# Fitting a helical minibinder to a DUF1508 protein

A surface rich in hydroxyl groups, exposed backbone and charged side chains is already well served by water. A binder must displace that water and replace the lost hydrogen bonds, while finding what nonpolar contact it can. This was the problem facing a 73-residue minibinder on a DUF1508 domain-containing protein from Cytophagales. All structures and binding outcomes described here came from computation, not measurement.

Target sequence: MATFQIFQSSGQYWYRLRADNGEIVQSGEGYTTKTSCRHGIRSVQANCQPHRFESYFASGQYGFNHVAANGEIIGRSEKYTTAQSRDHGLHVVLQAAPSAQVEDLS

Starting binder sequence: SEKKAKKTMRELRDLARELPPSPELAKMFMKEVQELMKKAKKEADSPEARKFLKQLNEVVALFNKTLAIYLAQ

Structure prediction before any mutation:
């Protein structure tokens, strides 16, 4: 079962979505308030449709951005060496994020 | 810092425009705003803290407007 983890780094609140195998499949950006971070997690959960993920290839690496309906980036993948691994990570987010629990480590 | 204060205020305004998707998140928003107000009041001798406090009051007003619209649906 996948889990969102909220943590503090550099005085800001961040999330990471961790799959059952411990792999980080998506991460958020830093927020200055915990409320904004939790809202960002809710936005990730509400935007798990294939058209909300923008796959890219840049600098020899594959990745995706996860985008809300208003065009804001609400998450980013790790960088992958193959499109197949990137697409697998994207699929994990689509299937797991909507029901994932939130663990507050901050 | 002035940079962190600006980012915080932008985040709070955005939340205030959107924020009653759950009662839990609305309560958390108000708790964080109230804590920031307490901090700003302790430093109210500075113009920066008074400006920040004024902006927090405007955010609360915006939140209450959003909540009233939501409840009217």
């Amino acid at each position: 079962m996948a889990t969102f983890q909220i943590f503090q780094s550099s005085g800001q609140y961040w999330y990471r979505l961790r799959a059952d195998n411990g792999e980080i499949v998506q991460s958020g950006e830093g927020y200055t308030t915990k409320t904004s971070c939790r809202h960002g997690i809710r936005s990730v959960q509400a935007n798990c449709q294939p058209h909300r993920f923008e796959s890219y290839f840049a600098s020899g690496q594959y990745g995706f951005n996860h985008v809300a309906a208003n065009g804001e980036i609400i998450g980013r993948s790790e960088k992958y060496t193959t499109a197949q691994s990137r697409d697998h990570g994207l699929h994990v987010v689509l299937q797991a994020a909507p029901s994932a629990q939130v663990e507050d480590l901050s | 810092s002035e940079k962190k204060a600006k980012k915080t205020m932008r985040e709070l305004r955005d939340l205030a425009r959107e924020l009653p998707p759950s009662p839990e998140l609305a309560k958390m928003f108000m708790k964080e705003v109230q804590e920031l107000m307490k901090k700003a009041k302790k430093e109210a001798d500075s113009p920066e803290a008074r400006k920040f406090l004024k902006q927090l009051n405007e955010v609360v007003a915006l939140f209450n407007k959003t909540l009233a619209i939501y409840l009217a649906q």

Binder helices 1 and 2 lay against the target's loop from Gly30 to Thr33 and the helix that follows it. Each candidate carried one mutation of the working design, the best binder up to that point.

## K7N

Binder Lys7, in helix 1, hydrogen-bonded to the backbone of target Gly30 and rested against Thr32. With asparagine there, the candidate ranked far worse. It had no reliable binding pose, perhaps because asparagine lacks lysine's reach and charged tip.

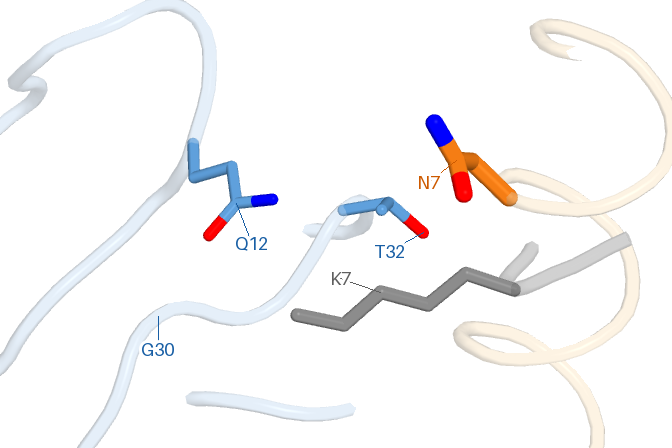
K7N is overlaid on the earlier pose, with the old side chain gray, the new one orange, and target Gln12, Gly30 and Thr32 blue. Dashes in these pictures mark polar contacts in a single prediction; the text counts only contacts that most of the models share.

## K7L

Leucine offered a purely hydrocarbon alternative to the same lysine beside target Gly30 and Thr32. It underperformed badly in silico, leaving the binder's placement uncertain. Nonpolar bulk apparently could not substitute for a well-placed amino group.

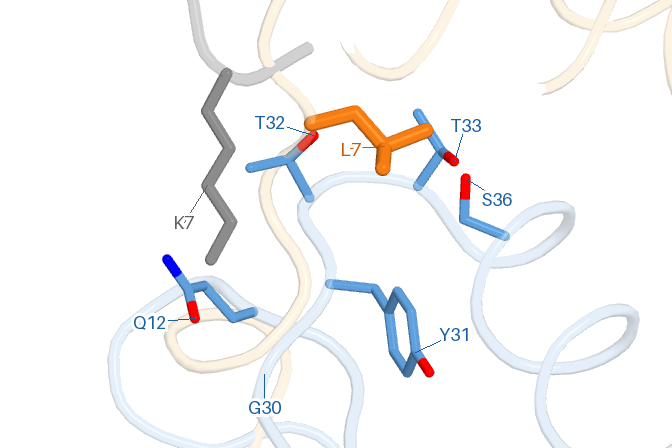
K7L is superimposed on the earlier pose near target Gln12, Gly30 and Thr32.

## M28E

In helix 2, binder Met28 lay against target Lys34, Thr35 and Arg38. Mutation to glutamate was predicted to destabilize the complex, and no dependable pose emerged. Although lysine and arginine are positive, their hydrocarbon stems may have suited methionine better than a carboxylate.

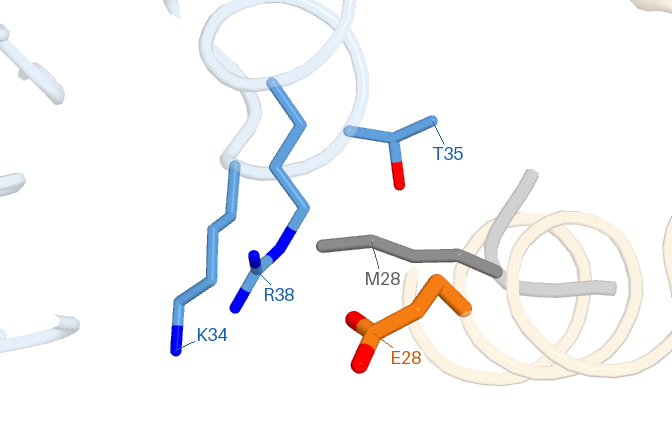
M28E is shown with target Lys34, Thr35 and Arg38.

## E32Y

Tyrosine replaced binder Glu32 in helix 2, which touched target Thr33 and hydrogen-bonded to the Thr35 side chain and the backbone of Lys34 and Thr35. The candidate ranked much worse and could not be placed with confidence. A carboxylate suits the free backbone NH groups at the start of a helix, a role tyrosine probably could not fill.

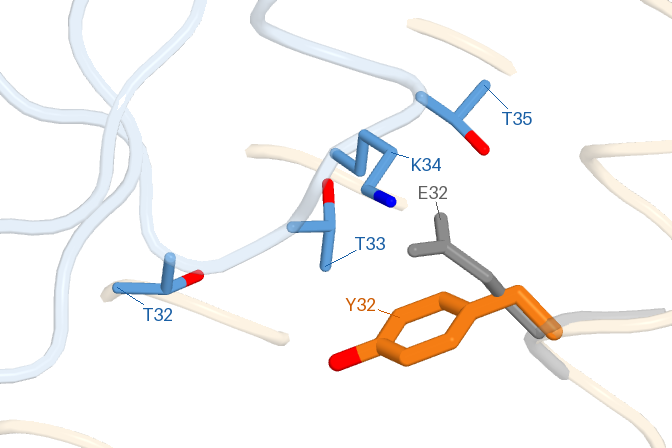
E32Y is laid onto the earlier pose beside target Thr33, Lys34 and Thr35.

## T8Y

Binder Thr8, in helix 1, formed a hydrogen bond with target Thr32. Tyrosine here was predicted to destabilize the complex severely. The new contacts were unresolved, but tyrosine's hydroxyl sits much farther from the backbone and plausibly missed that partner.

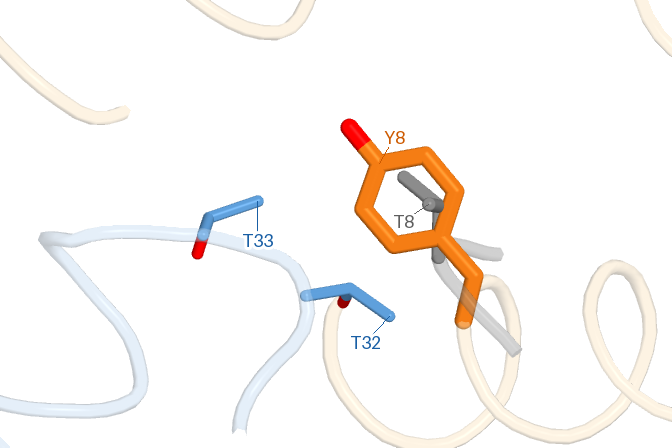
T8Y appears next to target Thr32 and Thr33.

## D14Q

Binder Asp14, in helix 1, sat near another negative side chain, target Glu72. The glutamine candidate ranked better and became the working design. Gln14 hydrogen-bonded to Glu72, suggesting that a repulsion had given way to an attraction. Elsewhere, binder Lys7 gained a hydrogen bond to target Gln12, and binder Glu18 settled against target His39.

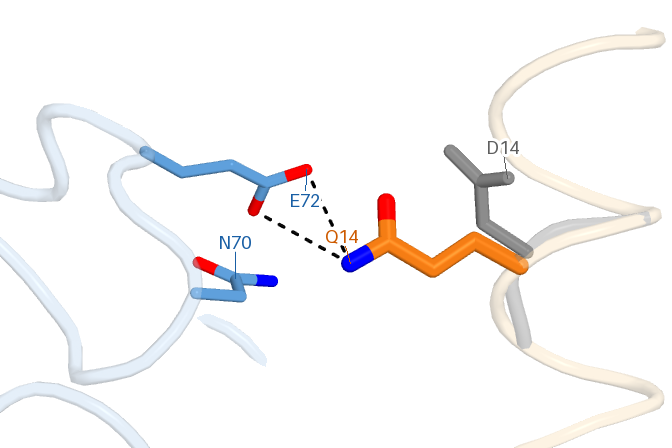
D14Q is shown with target Asn70 and Glu72.

## E11Y

Binder Glu11, in helix 1, contacted target Tyr31 and hydrogen-bonded to Ser36 and to both side chain and backbone of Thr32 and Thr33. Exchanging it for tyrosine gave a candidate that ranked far worse, with no convincing pose. A bulky phenol was unlikely to reproduce a network organized around a compact carboxylate.

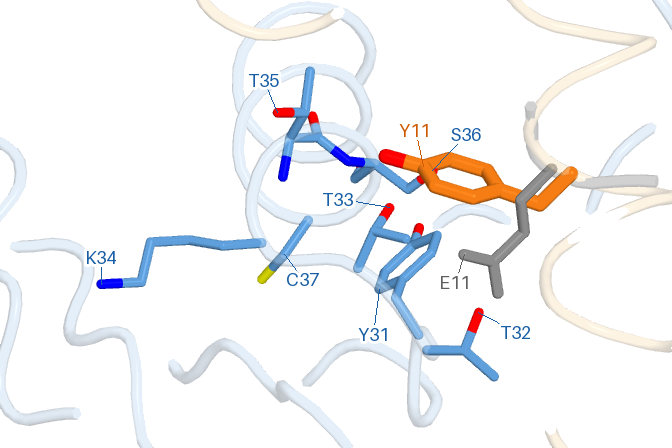
E11Y is overlaid on the earlier pose among target Tyr31, Thr32, Thr33 and Ser36.

## L12G

Glycine took the place of binder Leu12, a helix 1 residue that only grazed target Thr33. In silico, the candidate underperformed by a wide margin and lacked a trustworthy pose. So slight a contact does not explain this; glycine may have loosened the helix or the binder's internal packing.

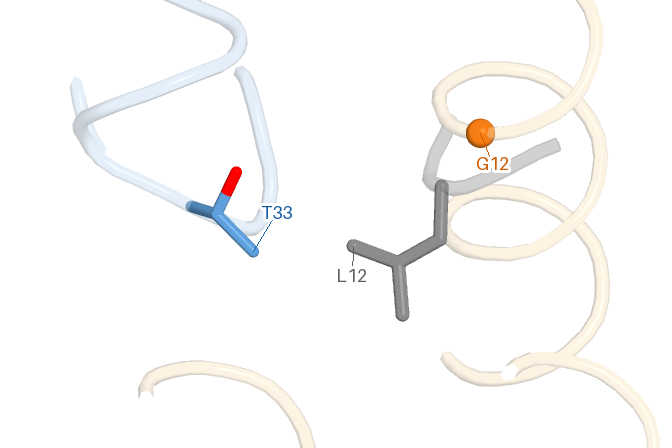
L12G appears beside target Thr33.

## K7R

Binder Lys7 now hydrogen-bonded to target Gln12 and the Gly30 backbone while lying against Thr32. Arginine, which is also positive, was predicted to destabilize the complex greatly. No clear binding mode emerged. Together with asparagine and leucine, it suggested that this position needed lysine's particular shape along with its charge.

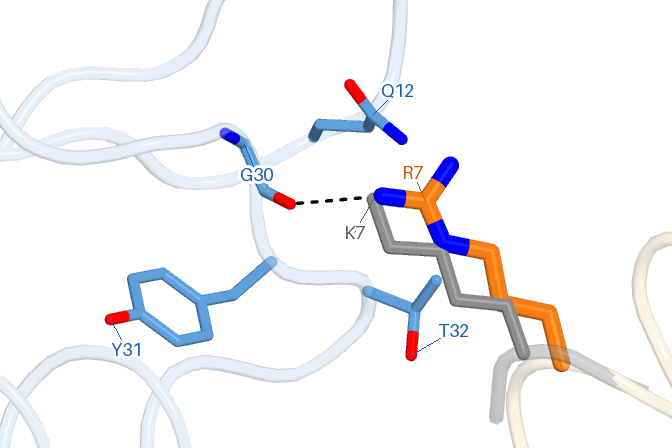
K7R is shown with target Gln12, Gly30, Tyr31 and Thr32.

## T8A

Alanine removed the hydroxyl from binder Thr8, the hydrogen-bond partner of target Thr32. This candidate ranked much worse, and its position on the target was uncertain. Since larger and smaller replacements had both fared poorly, threonine's precisely placed hydroxyl probably mattered.

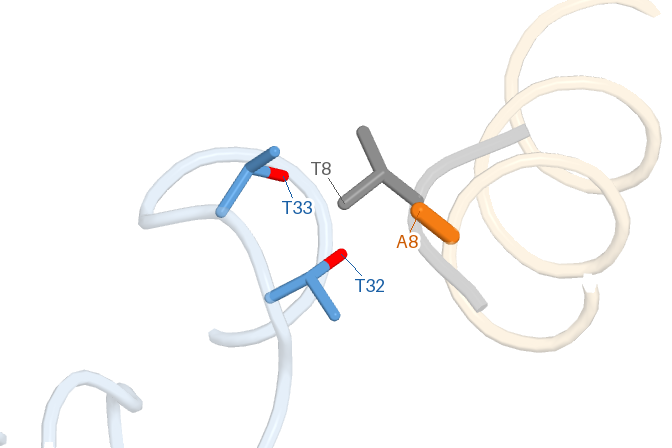
T8A is drawn alongside target Thr32 and Thr33.

## K4M

Early in helix 1, binder Lys4 made only glancing contact with target Gly11 and Thr32. The methionine candidate far outperformed the working design in silico, so K4M was carried forward with D14Q. Met4 packed against target Gln12 and Thr32, while binder Glu32 gained packing with target Thr33 and Lys34. A flexible, uncharged side chain could presumably settle there without the cost of stripping water from a charge.

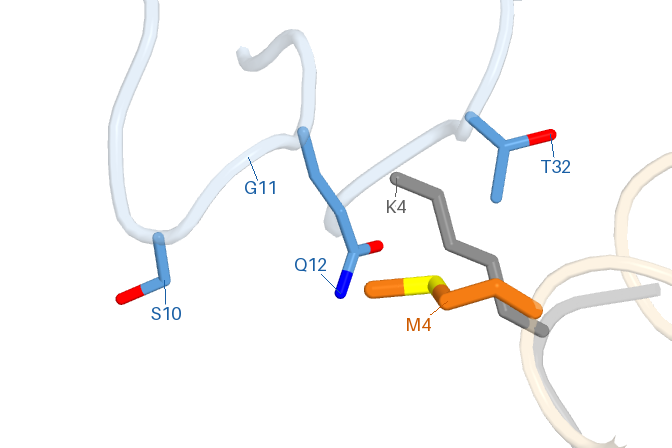
K4M is shown with target Ser10, Gly11, Gln12 and Thr32.

## L25H

Binder Leu25, in helix 2, nestled against target Arg38, His39 and Arg42. Introducing histidine was predicted to destabilize the complex strongly. The model gave no firm pose; a flat, polar ring may have fitted poorly where leucine had supplied nonpolar contact.

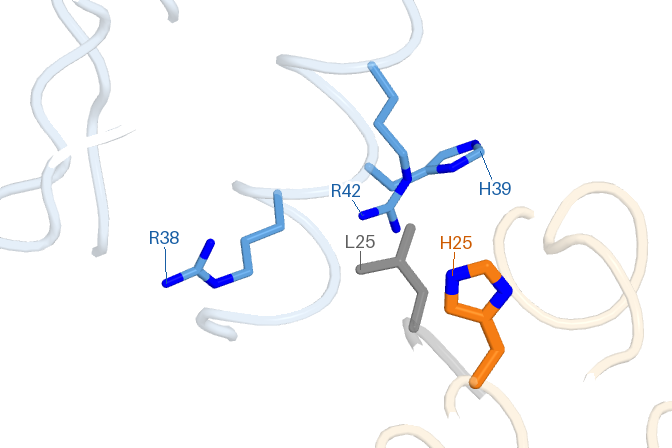
L25H appears among target Arg38, His39 and Arg42.

## F29Q

Glutamine replaced binder Phe29, which brushed target Thr35 from helix 2. The result ranked far worse, without a well-defined pose. Target contacts offered little explanation, but the ring may have supported the packing between the binder's helices.

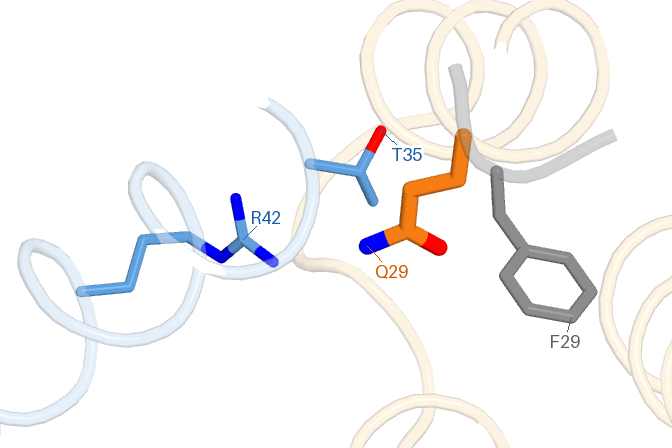
F29Q is drawn with target Thr35 and Arg42.

## F29Y

Tyrosine kept the ring of binder Phe29, at the edge of target Thr35, and added a hydroxyl. It underperformed heavily in silico and could not be positioned reliably. Both replacements introduced a polar group, so this position probably needed a fully nonpolar side chain.

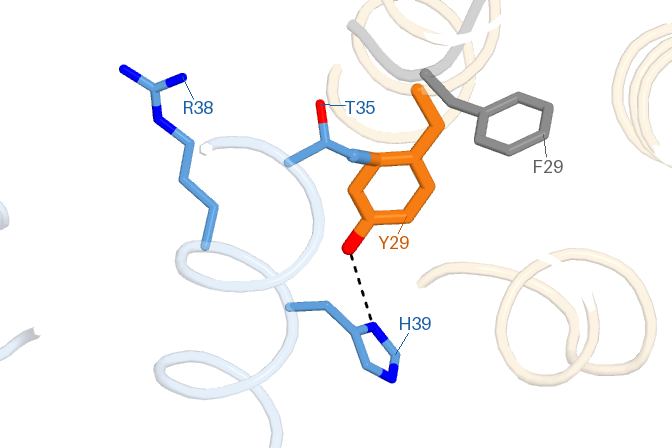
F29Y is shown near target Thr35, Arg38 and His39.

## Q14K

Binder Gln14, hydrogen-bonded to target Glu72, was changed to lysine. The mutation was predicted to stabilize the complex and joined K4M in the working design. Lys14 formed a salt bridge with Glu72. The progression from negative through neutral to positive pointed to charge complementarity as the reason.

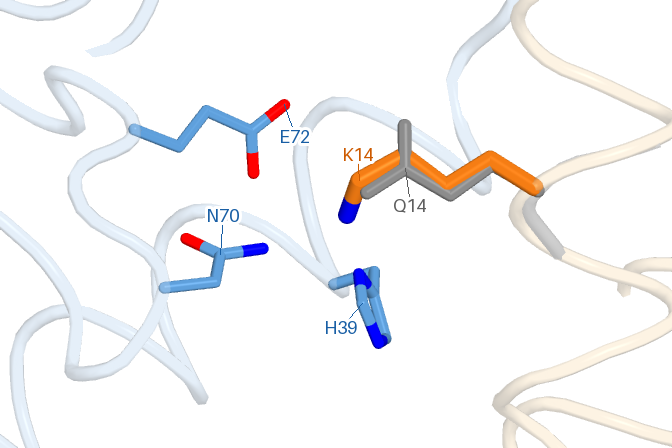
Q14K appears with target His39, Asn70 and Glu72.

## E18R

Binder Glu18, in helix 1, leaned on target His39 and hydrogen-bonded to it. With arginine instead, the candidate ranked worse. Arg18 found no lasting target contact, and binder Leu19 lost its packing against His39. A positive side chain was probably a poorer partner for this histidine and its arginine-rich helix.

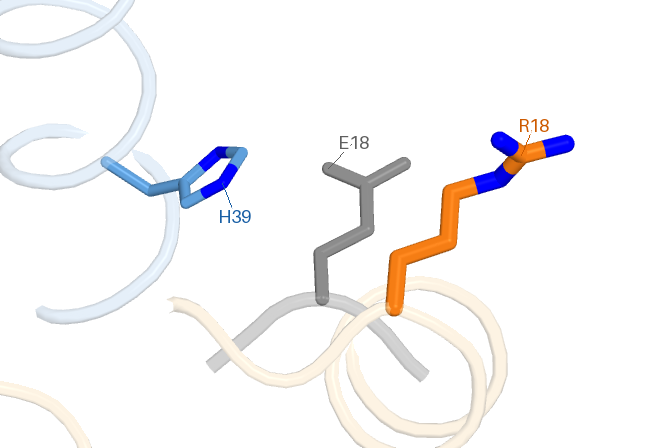
E18R is drawn beside target His39.

## L19P

Proline replaced binder Leu19, which lay against target His39 near the end of helix 1. The candidate underperformed sharply in silico. Pro19 made no persistent target contact, binder Glu18 lost its hold on His39, and binder Ser22 lost a hydrogen bond to target Arg42. Binder Pro21 and Phe29 gained packing against target His39 and Thr35, respectively. Lacking a backbone NH, proline likely distorted the helix end and shifted its neighbors.

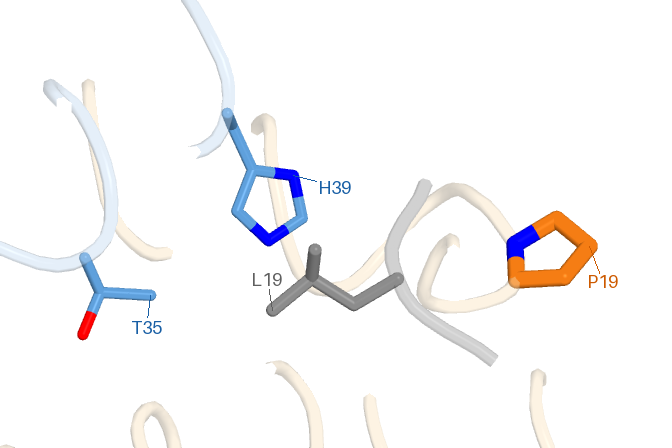
L19P is shown with target Thr35 and His39.

## The resulting design

The best design overall carried K4M and D14K, the latter by way of glutamine, and ranked far better than the start, with a confidently predicted interface.

Final binder sequence: SEKMAKKTMRELRKLARELPPSPELAKMFMKEVQELMKKAKKEADSPEARKFLKQLNEVVALFNKTLAIYLAQ

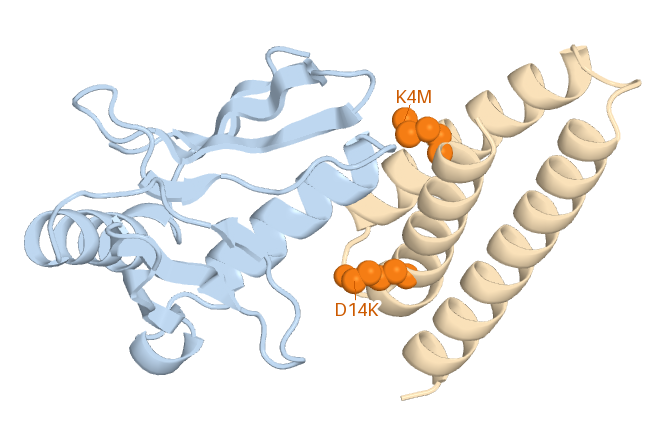
The whole complex shows the target in pale blue and the binder in pale orange, with the mutated Met4 and Lys14 side chains as orange spheres.

## What this target wants from a binder

The predictions favored precisely placed polar groups against the target's loop and the start of its helix: lysine at binder position 7, threonine at 8, and glutamates at 11 and 32. They preferred a positive side chain at 14, opposite target Glu72, and methionine over lysine at 4. Along the target helix, binder Leu15, Leu19, Leu25 and Met28 supplied nonpolar packing, while binder Glu18 and Ser22 hydrogen-bonded to target His39 and Arg42, respectively. Leu15 and Ser22 were never varied.

The predictions disfavored aromatic rings in the hydrogen-bond network, polar replacements at binder positions 25, 28 and 29, charge reversal at 18, and glycine or proline in place of the helical leucines at 12 and 19. They also favored keeping Leu12 and Phe29, which scarcely met the target but may have held the binder in shape.